User: The target is a lysophospholipase L1-like esterase from Bradyrhizobium, possibly just one domain of it, and the binder is a nanobody.

Target: MPDNADALRKYERNVSGLTGDVSTVMLGDSLVEAWPKELSASLGAGPVANLGVGRDRIQNTLWFIEHERERLRKIKPRSVIVLVGTNNIYLDKPCGVMESYQKLFEEIRALWPNGKIYSIQILPRGEQMKGAAENIGSVNSELSRRSRELGIRTIDASNIACGRTTPCANYKSDLLHLTPSGYEALTRIARDGIGSS

Starting design: EVQLVESGGGLVQAGGSLRLSCAASGRTSSILVMGWFRQAPGKERTFVARIFVEDGETYYADSVKGRFTISRDNAKNTVYLQMNSLKPEDTAIYYCAAIARGSDPYFDQYWGQGTQVTVSS

Co-folded model of the target and the binder:
Amino acid sequence: MPDNADALRKYERNVSGLTGDVSTVMLGDSLVEAWPKELSASLGAGPVANLGVGRDRIQNTLWFIEHERERLRKIKPRSVIVLVGTNNIYLDKPCGVMESYQKLFEEIRALWPNGKIYSIQILPRGEQMKGAAENIGSVNSELSRRSRELGIRTIDASNIACGRTTPCANYKSDLLHLTPSGYEALTRIARDGIGSS
Amino acid sequence: EVQLVESGGGLVQAGGSLRLSCAASGRTSSILVMGWFRQAPGKERTFVARIFVEDGETYYADSVKGRFTISRDNAKNTVYLQMNSLKPEDTAIYYCAAIARGSDPYFDQYWGQGTQVTVSS
């Protein structure tokens, strides 16, 4: 079962690969982990470190950065891009998801106080893009509404979802993970969101 | 719960060697990773080495690569840190650590009480 041990190995490998000149850090789950390096490199003015780990929920990402705080504080990213929460949405109610986000953002600010936090909102998923749509909508609305309080800037990337219809060329057949064209669209939206901030 | 007990610390001259041991007891079947951290006076605790229980994969801090070796005796639930070519900069309290399966989605982290290593010039 690709579970706790797999995540711990990925955390170690991600941190072992860090260089001191990292300017942008990416945190999250499989959507971040699978982000093509050639595309994500355009999200920062300098080196971009992808610290995504598949299947992570918000709490797992929090545990990771807390556990690796000593090594992670040695880098000084100017930007932190977060895409996490889709793995919470069938398990946690929106208020619990928001509590987890708050703790995560607090730890990111403590770890990298000079980094700007860009939180990509949870992407549409599932048949007709209706998978957990009410809970995704509630969480995304709260992220946007509370962005100033949370110390984040939100990026709405829902436009990758083909007008919220399926089939959608930007999604793989599981209607969660993205195709190369999906990542091209996501990258353009993320780059625009970072640049307009 | 997991308990960790370190041993093997002491005073050694620069260039010398020490071997630290850490015996785990309690809920040891849940342990996924074991390792070592160290803390010099007035400084934060820093990573030294870790070993993955399932396959024995190891990782080391850059400052100790080539000098320190972590290993594990699966039958005794014990990890070792062989420290060679010791330098005064290695002087610290050395803590054994374990990461175990916790309540989903969390890991549980356990620490020993520490063992002092002092490297004299």

How does this design sit on the target?

Reply: The structures and binding effects here are all computed, not measured, and may be mistaken. Numbering runs sequentially along each chain, with no antibody scheme.

The nanobody covers a mostly helical surface. Its L32 and V33 in CDR1, F52 in CDR2, and I99 and F107 in CDR3 gather around the target's L8, with the latter pair also touching W63. In CDR2, the binder's E54, D55 and E57 form salt bridges with a basic patch made of the target's R9 and R13. Framework residues reach the target's E70, R71 and R73. Each trial mutates the parent, meaning the best design so far, and is compared with it.

User: Could the binder mutation V33A weaken the predicted interaction with the target?

Reply: Unlikely; it is predicted to strengthen it, so V33A joins the parent. Valine packs against the target's L8, which alanine only grazes. However, the binder's L32 now reaches the target's A5, F52 reaches E12, and Y59 reaches S16, while E54 loses its salt bridge to R9. The smaller side chain may let its neighbours settle closer.

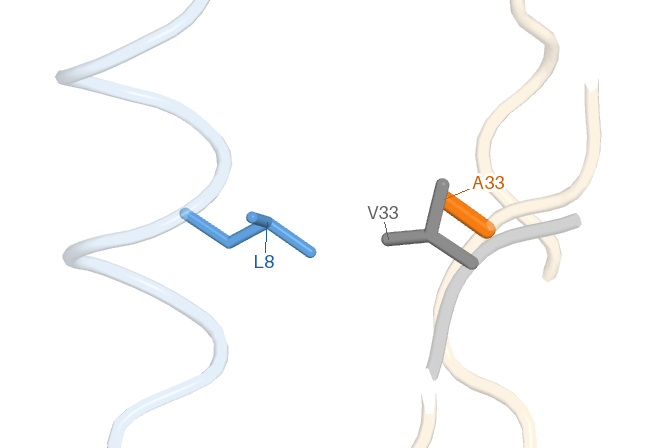
V33A beside the target's L8, with the old side chain gray, the new one orange and target residues blue. Each close-up shows one of several predicted models, with close polar atoms joined by dashes; some don't hold up in repeat predictions, and the text doesn't count them.

User: How would F107D change the interaction?

Reply: It would weaken it greatly in the prediction. The binder's F107 lies against the target's N4, L8 and W63, and its backbone hydrogen-bonds to W63. With aspartate, no reliable binding arrangement emerges. A small, charged group is probably a poor substitute for a ring on this largely nonpolar patch.

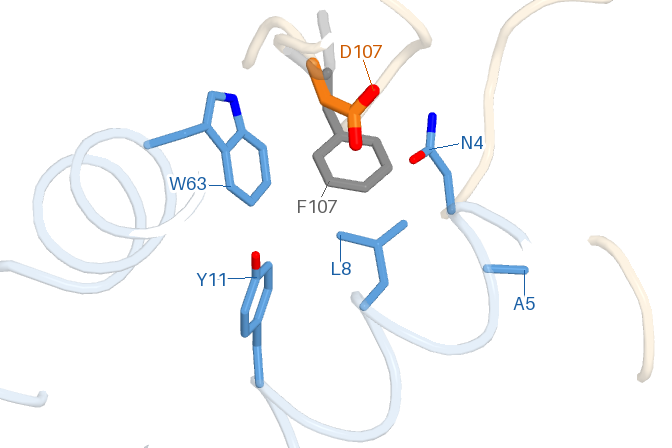
F107D with the target's N4, A5, L8, Y11 and W63.

User: Pick the right word for the E57Y variant's predicted binding: stronger or weaker?

Reply: Weaker, by a wide margin. The binder's E57 forms salt bridges with the target's R9 and R13, and the tyrosine variant has no dependable placement. The likely cost is the negative charge that complements those arginines.

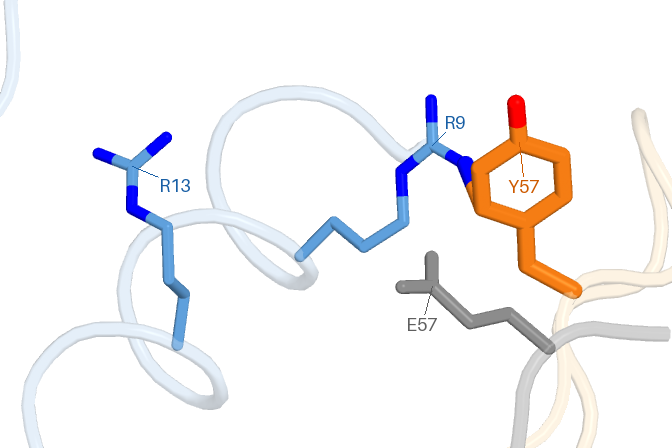
E57Y with the target's R9 and R13.

User: Statement: G102I would impair recognition of the target. True?

Reply: True, predicted recognition is badly impaired. Neither glycine nor isoleucine makes a lasting target contact at this CDR3 position. The binder's E54 even regains its salt bridge to the target's R9, and Q109 packs against H67, so the contacts don't explain the loss. Perhaps the loop needs a backbone shape that glycine allows and branched isoleucine resists.

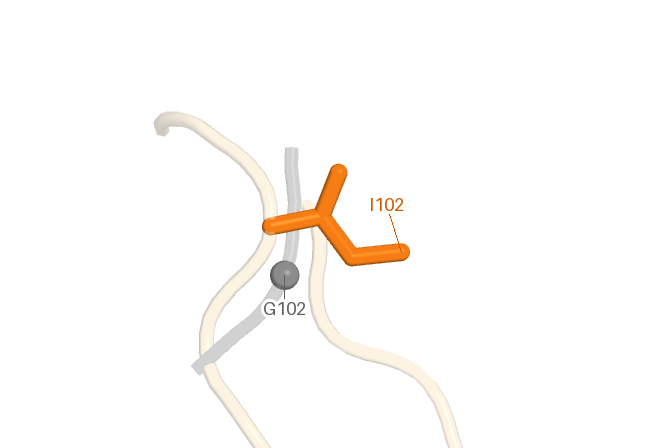
G102I, with no target residue near enough to be drawn.

User: Q109R: keep or toss, binding-wise?

Reply: Toss; modelled binding worsens sharply. The binder's Q109 hydrogen-bonds to the target's H67. Arginine rests against W63 and H67 but lacks that bond, and the return of the binder's E54 salt bridge to R9 doesn't compensate. The shorter, neutral amide seems better matched to the histidine.

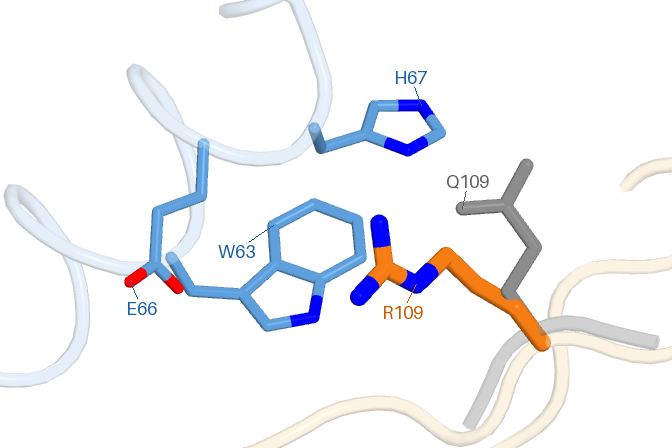
Q109R with the target's W63, E66 and H67.

User: Could Y106L weaken the interaction?

Reply: Unlikely; it should stay similar in the prediction, and the parent keeps its tyrosine. The binder's Y106 touches the target's Q59 and W63, while leucine retains only Q59. Elsewhere, the binder's P105 gains packing against N60, and its Y59 loses touch with S16. An aromatic ring appears dispensable at position 106.

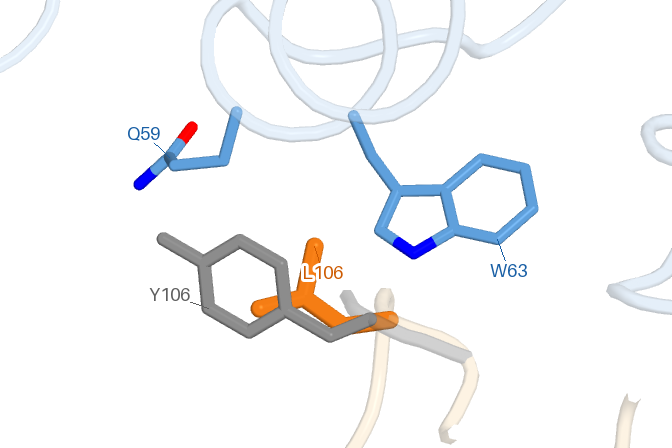
Y106L with the target's Q59 and W63.

User: What would F107Y do to the interaction?

Reply: It is predicted to weaken it severely. Tyrosine still meets the target's L8 and W63, but loses phenylalanine's packing against N4 and the backbone hydrogen bond to W63. The binder's Y59 also parts from the target's S16. The only added group is a hydroxyl, which suggests little tolerance for extra length or polarity here.

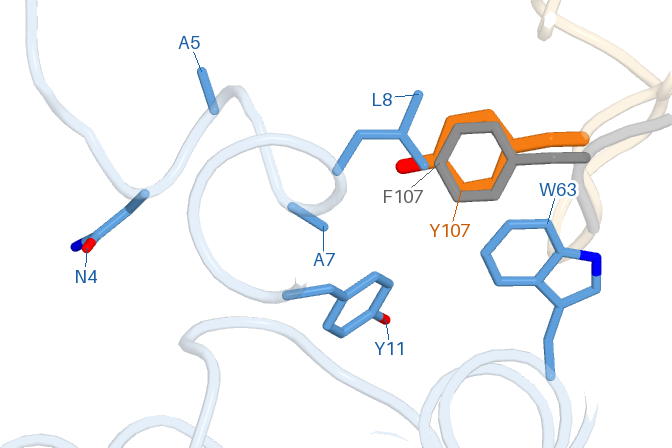
F107Y with the target's N4, A5, A7, L8, Y11 and W63.

User: Is the F107R variant's predicted binding stronger or weaker?

Reply: Much weaker. Where the binder's phenylalanine nestles among the target's N4, L8 and W63, arginine leaves the complex without a trustworthy model. Positive charge serves no better than negative, probably because either is costly to bury against leucine and tryptophan.

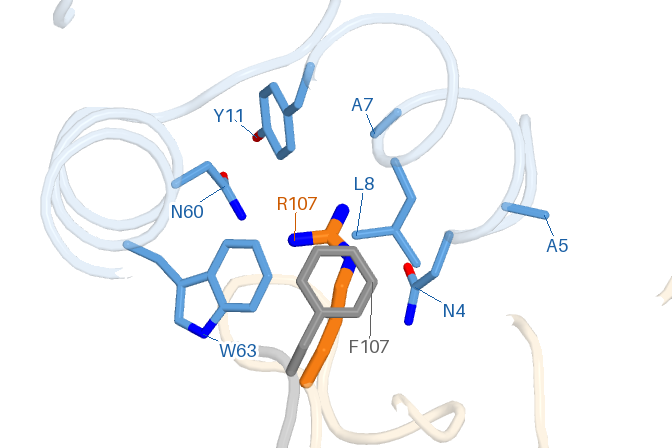
F107R with the target's N4, A5, A7, L8, Y11, N60 and W63.

User: Suppose I say Y59I would impair recognition. Is that true?

Reply: True, recognition is expected to suffer heavily. The binder's Y59 lies along the target's E12, R13 and S16 and hydrogen-bonds to R13. The isoleucine variant cannot be placed with confidence. Isoleucine is shorter and has no hydrogen-bonding group, so it plausibly cannot span this polar stretch of helix.

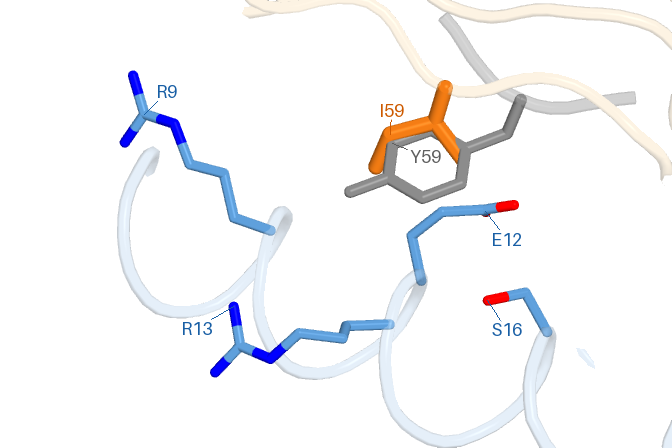
Y59I with the target's R9, E12, R13 and S16.

User: For binding, keep or toss F52Q?

Reply: Toss; predicted binding falls steeply. The binder's F52 packs against the target's L8, R9 and E12, and with glutamine the docking becomes uncertain. Although R9 and E12 have charged tips, their stems are hydrocarbon. Together with L8, they probably suit a flat ring better than a flexible amide.

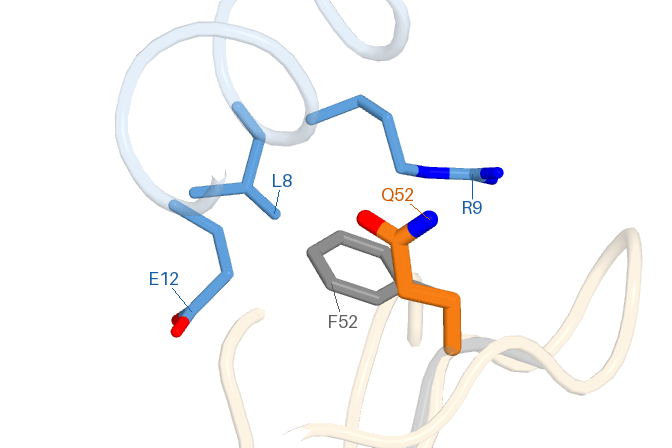
F52Q, overlaid on the parent's pose, with the target's L8, R9 and E12.

User: Might F107I weaken the interaction?

Reply: Yes, the prediction is far weaker. The binder's F107 contacts with the target's N4, L8 and W63 give way to no well-defined pose. Since isoleucine is nonpolar too, hydrophobicity alone seems insufficient, and the phenyl ring's size and flat shape likely matter.

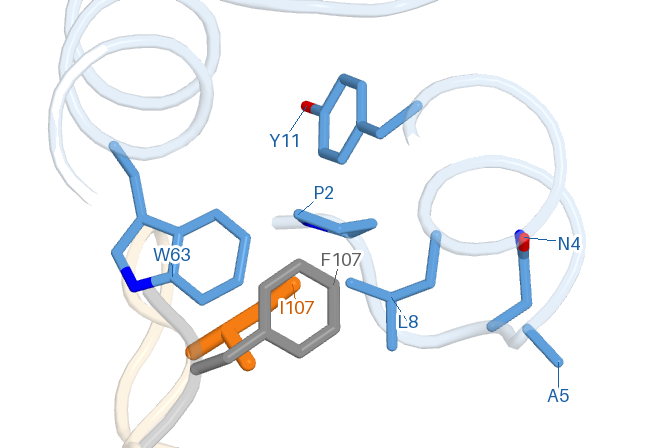
F107I with the target's P2, N4, A5, L8, Y11 and W63.

User: How would R101N change the interaction?

Reply: It likely wouldn't change it much in the model, so the parent stays. The binder's R101 forms a salt bridge with the target's D3, whereas asparagine hydrogen-bonds to the neighbouring N4. One polar contact may simply stand in for the other, so the positive charge looks optional.

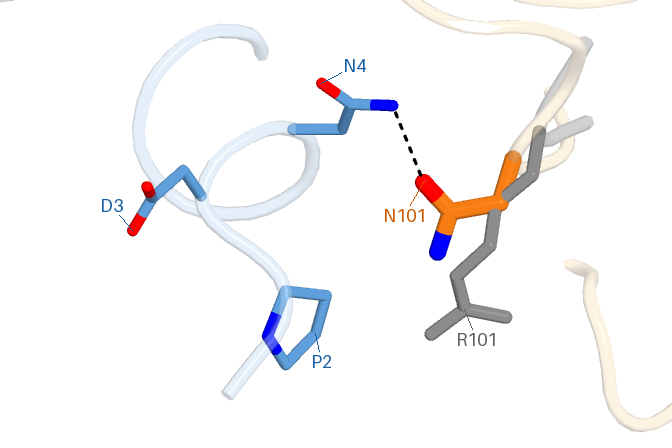
R101N with the target's P2, D3 and N4.

User: Which word fits the F52W variant's predicted binding: stronger or weaker?

Reply: Weaker, and greatly so. Like the binder's phenylalanine, tryptophan packs against the target's L8, R9 and E12, and it adds a hydrogen bond to E12. The contacts alone don't account for the drop. The larger ring system may fit awkwardly against the helix.

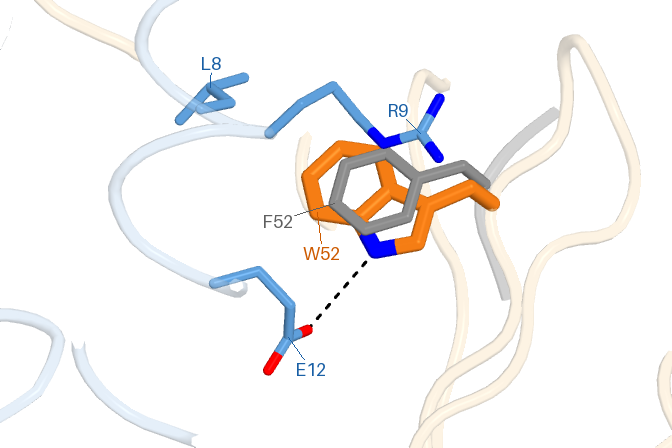
F52W with the target's L8, R9 and E12.

User: Statement: Y59E would impair recognition. True?

Reply: True, modelled recognition is seriously impaired. The binder's tyrosine covers the target's E12, R13 and S16 and hydrogen-bonds to R13, but glutamate yields no credible arrangement. An acid could pair with R13, yet it would also sit near the negative E12. Taken with Y59I, this suggests a need for tyrosine's combination of ring and hydroxyl.

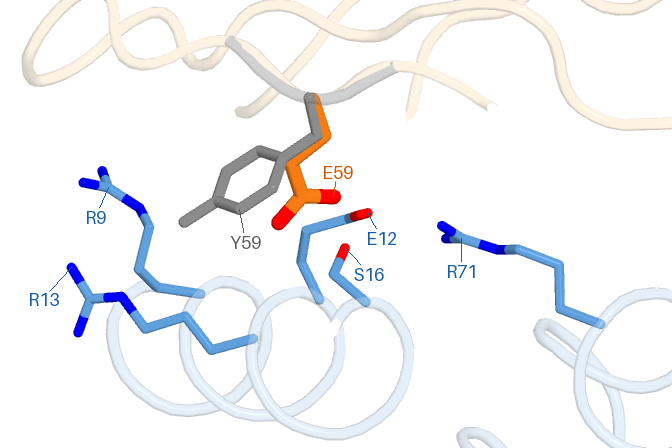
Y59E, overlaid on the parent's pose, with the target's R9, E12, R13, S16 and R71.

User: F52Y: keep or toss?

Reply: Toss; predicted binding worsens, though less than with glutamine or tryptophan. Tyrosine preserves the binder's packing against the target's L8, R9 and E12 and adds a hydrogen bond to E12. Again, the contacts leave the loss unexplained. All the replacements here introduce polar atoms, so the site may prefer a purely nonpolar ring of phenylalanine's size.

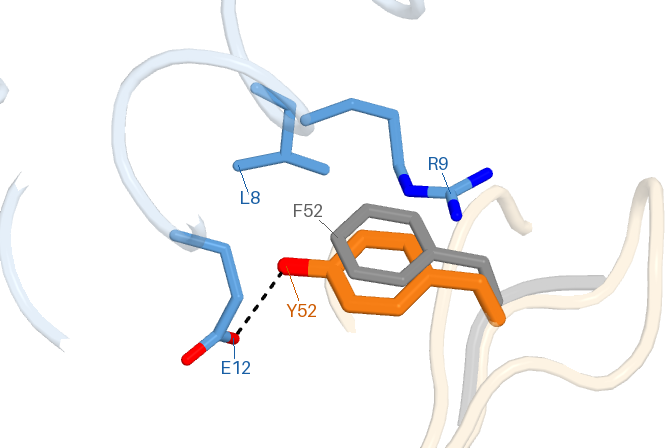
F52Y with the target's L8, R9 and E12.

User: Could P105Y weaken the interaction?

Reply: Unlikely; it is expected to strengthen it, and P105Y joins V33A in the parent. The binder's proline packs against the target's Q59 and makes a backbone hydrogen bond to N60. Tyrosine keeps that bond and gives up the packing, while the binder's Y106 gains a backbone hydrogen bond to the target's N4. The benefit may come from releasing proline's constraint on the loop, since the new ring makes no steady contact itself.

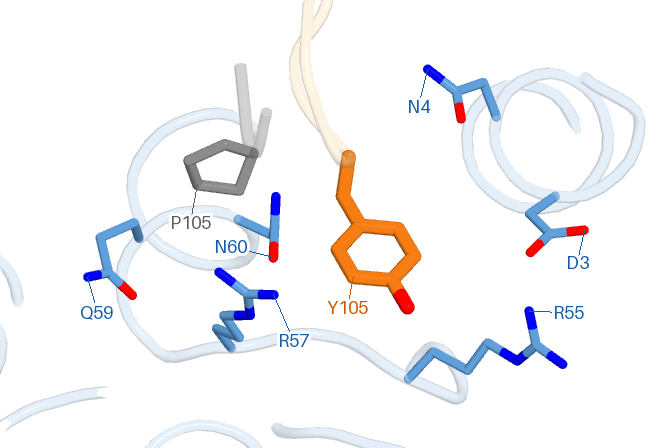
P105Y with the target's D3, N4, R55, R57, Q59 and N60.

User: How would R50L change the interaction?

Reply: It would weaken it drastically in the prediction, so the parent is unchanged. The binder's R50 forms salt bridges with the target's E12 and E68 and hydrogen-bonds to H67, despite lying near the like-charged R71. With leucine, no convincing complex appears. Removing that possible repulsion apparently cannot repay the loss of the polar network.

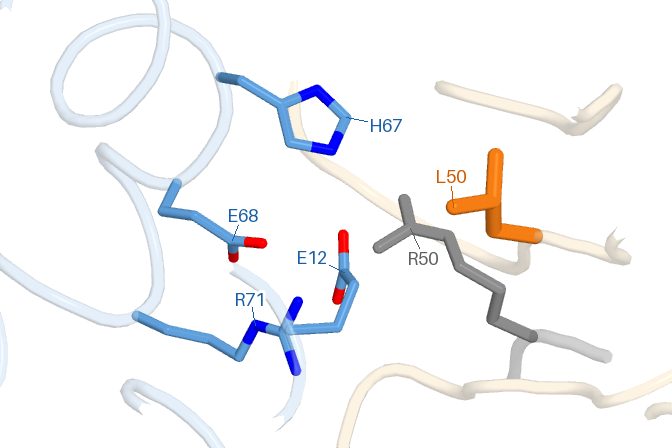
R50L with the target's E12, H67, E68 and R71.

User: Which design comes out best overall?

Reply: The V33A/P105Y variant, which is predicted to bind far better than the starting design and has a confidently modelled interface.

Final design: EVQLVESGGGLVQAGGSLRLSCAASGRTSSILAMGWFRQAPGKERTFVARIFVEDGETYYADSVKGRFTISRDNAKNTVYLQMNSLKPEDTAIYYCAAIARGSDYYFDQYWGQGTQVTVSS

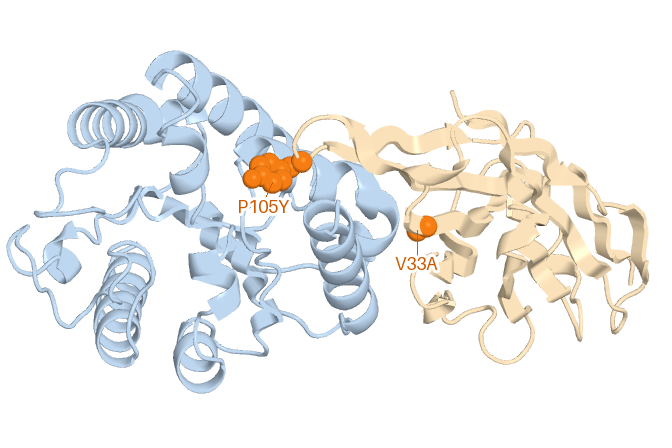
The whole final complex, with the target pale blue, the binder pale orange and the side chains changed from the start as orange spheres.

User: So what does this target want from a binder?

Reply: The predictions favor phenylalanine at binder positions 52 and 107, both against the target's L8, with F107 also meeting W63. Around this core they favor matched polar partners: the binder's R50 for the target's E12 and E68, E57 for R9 and R13, Y59 along E12, R13 and S16, and Q109 for H67.

They also prefer the smaller alanine at binder position 33, tyrosine over proline at 105, and glycine over isoleucine at 102. Positions 101 and 106 look more forgiving, though each is tested with only one substitute.

The changes to avoid, by these predictions, are removing the charge at binder position 50 or 57, replacing the ring at 59, putting arginine at 109, and adding polarity or altering ring shape at 52 or 107, even when the substitute offers a new hydrogen bond.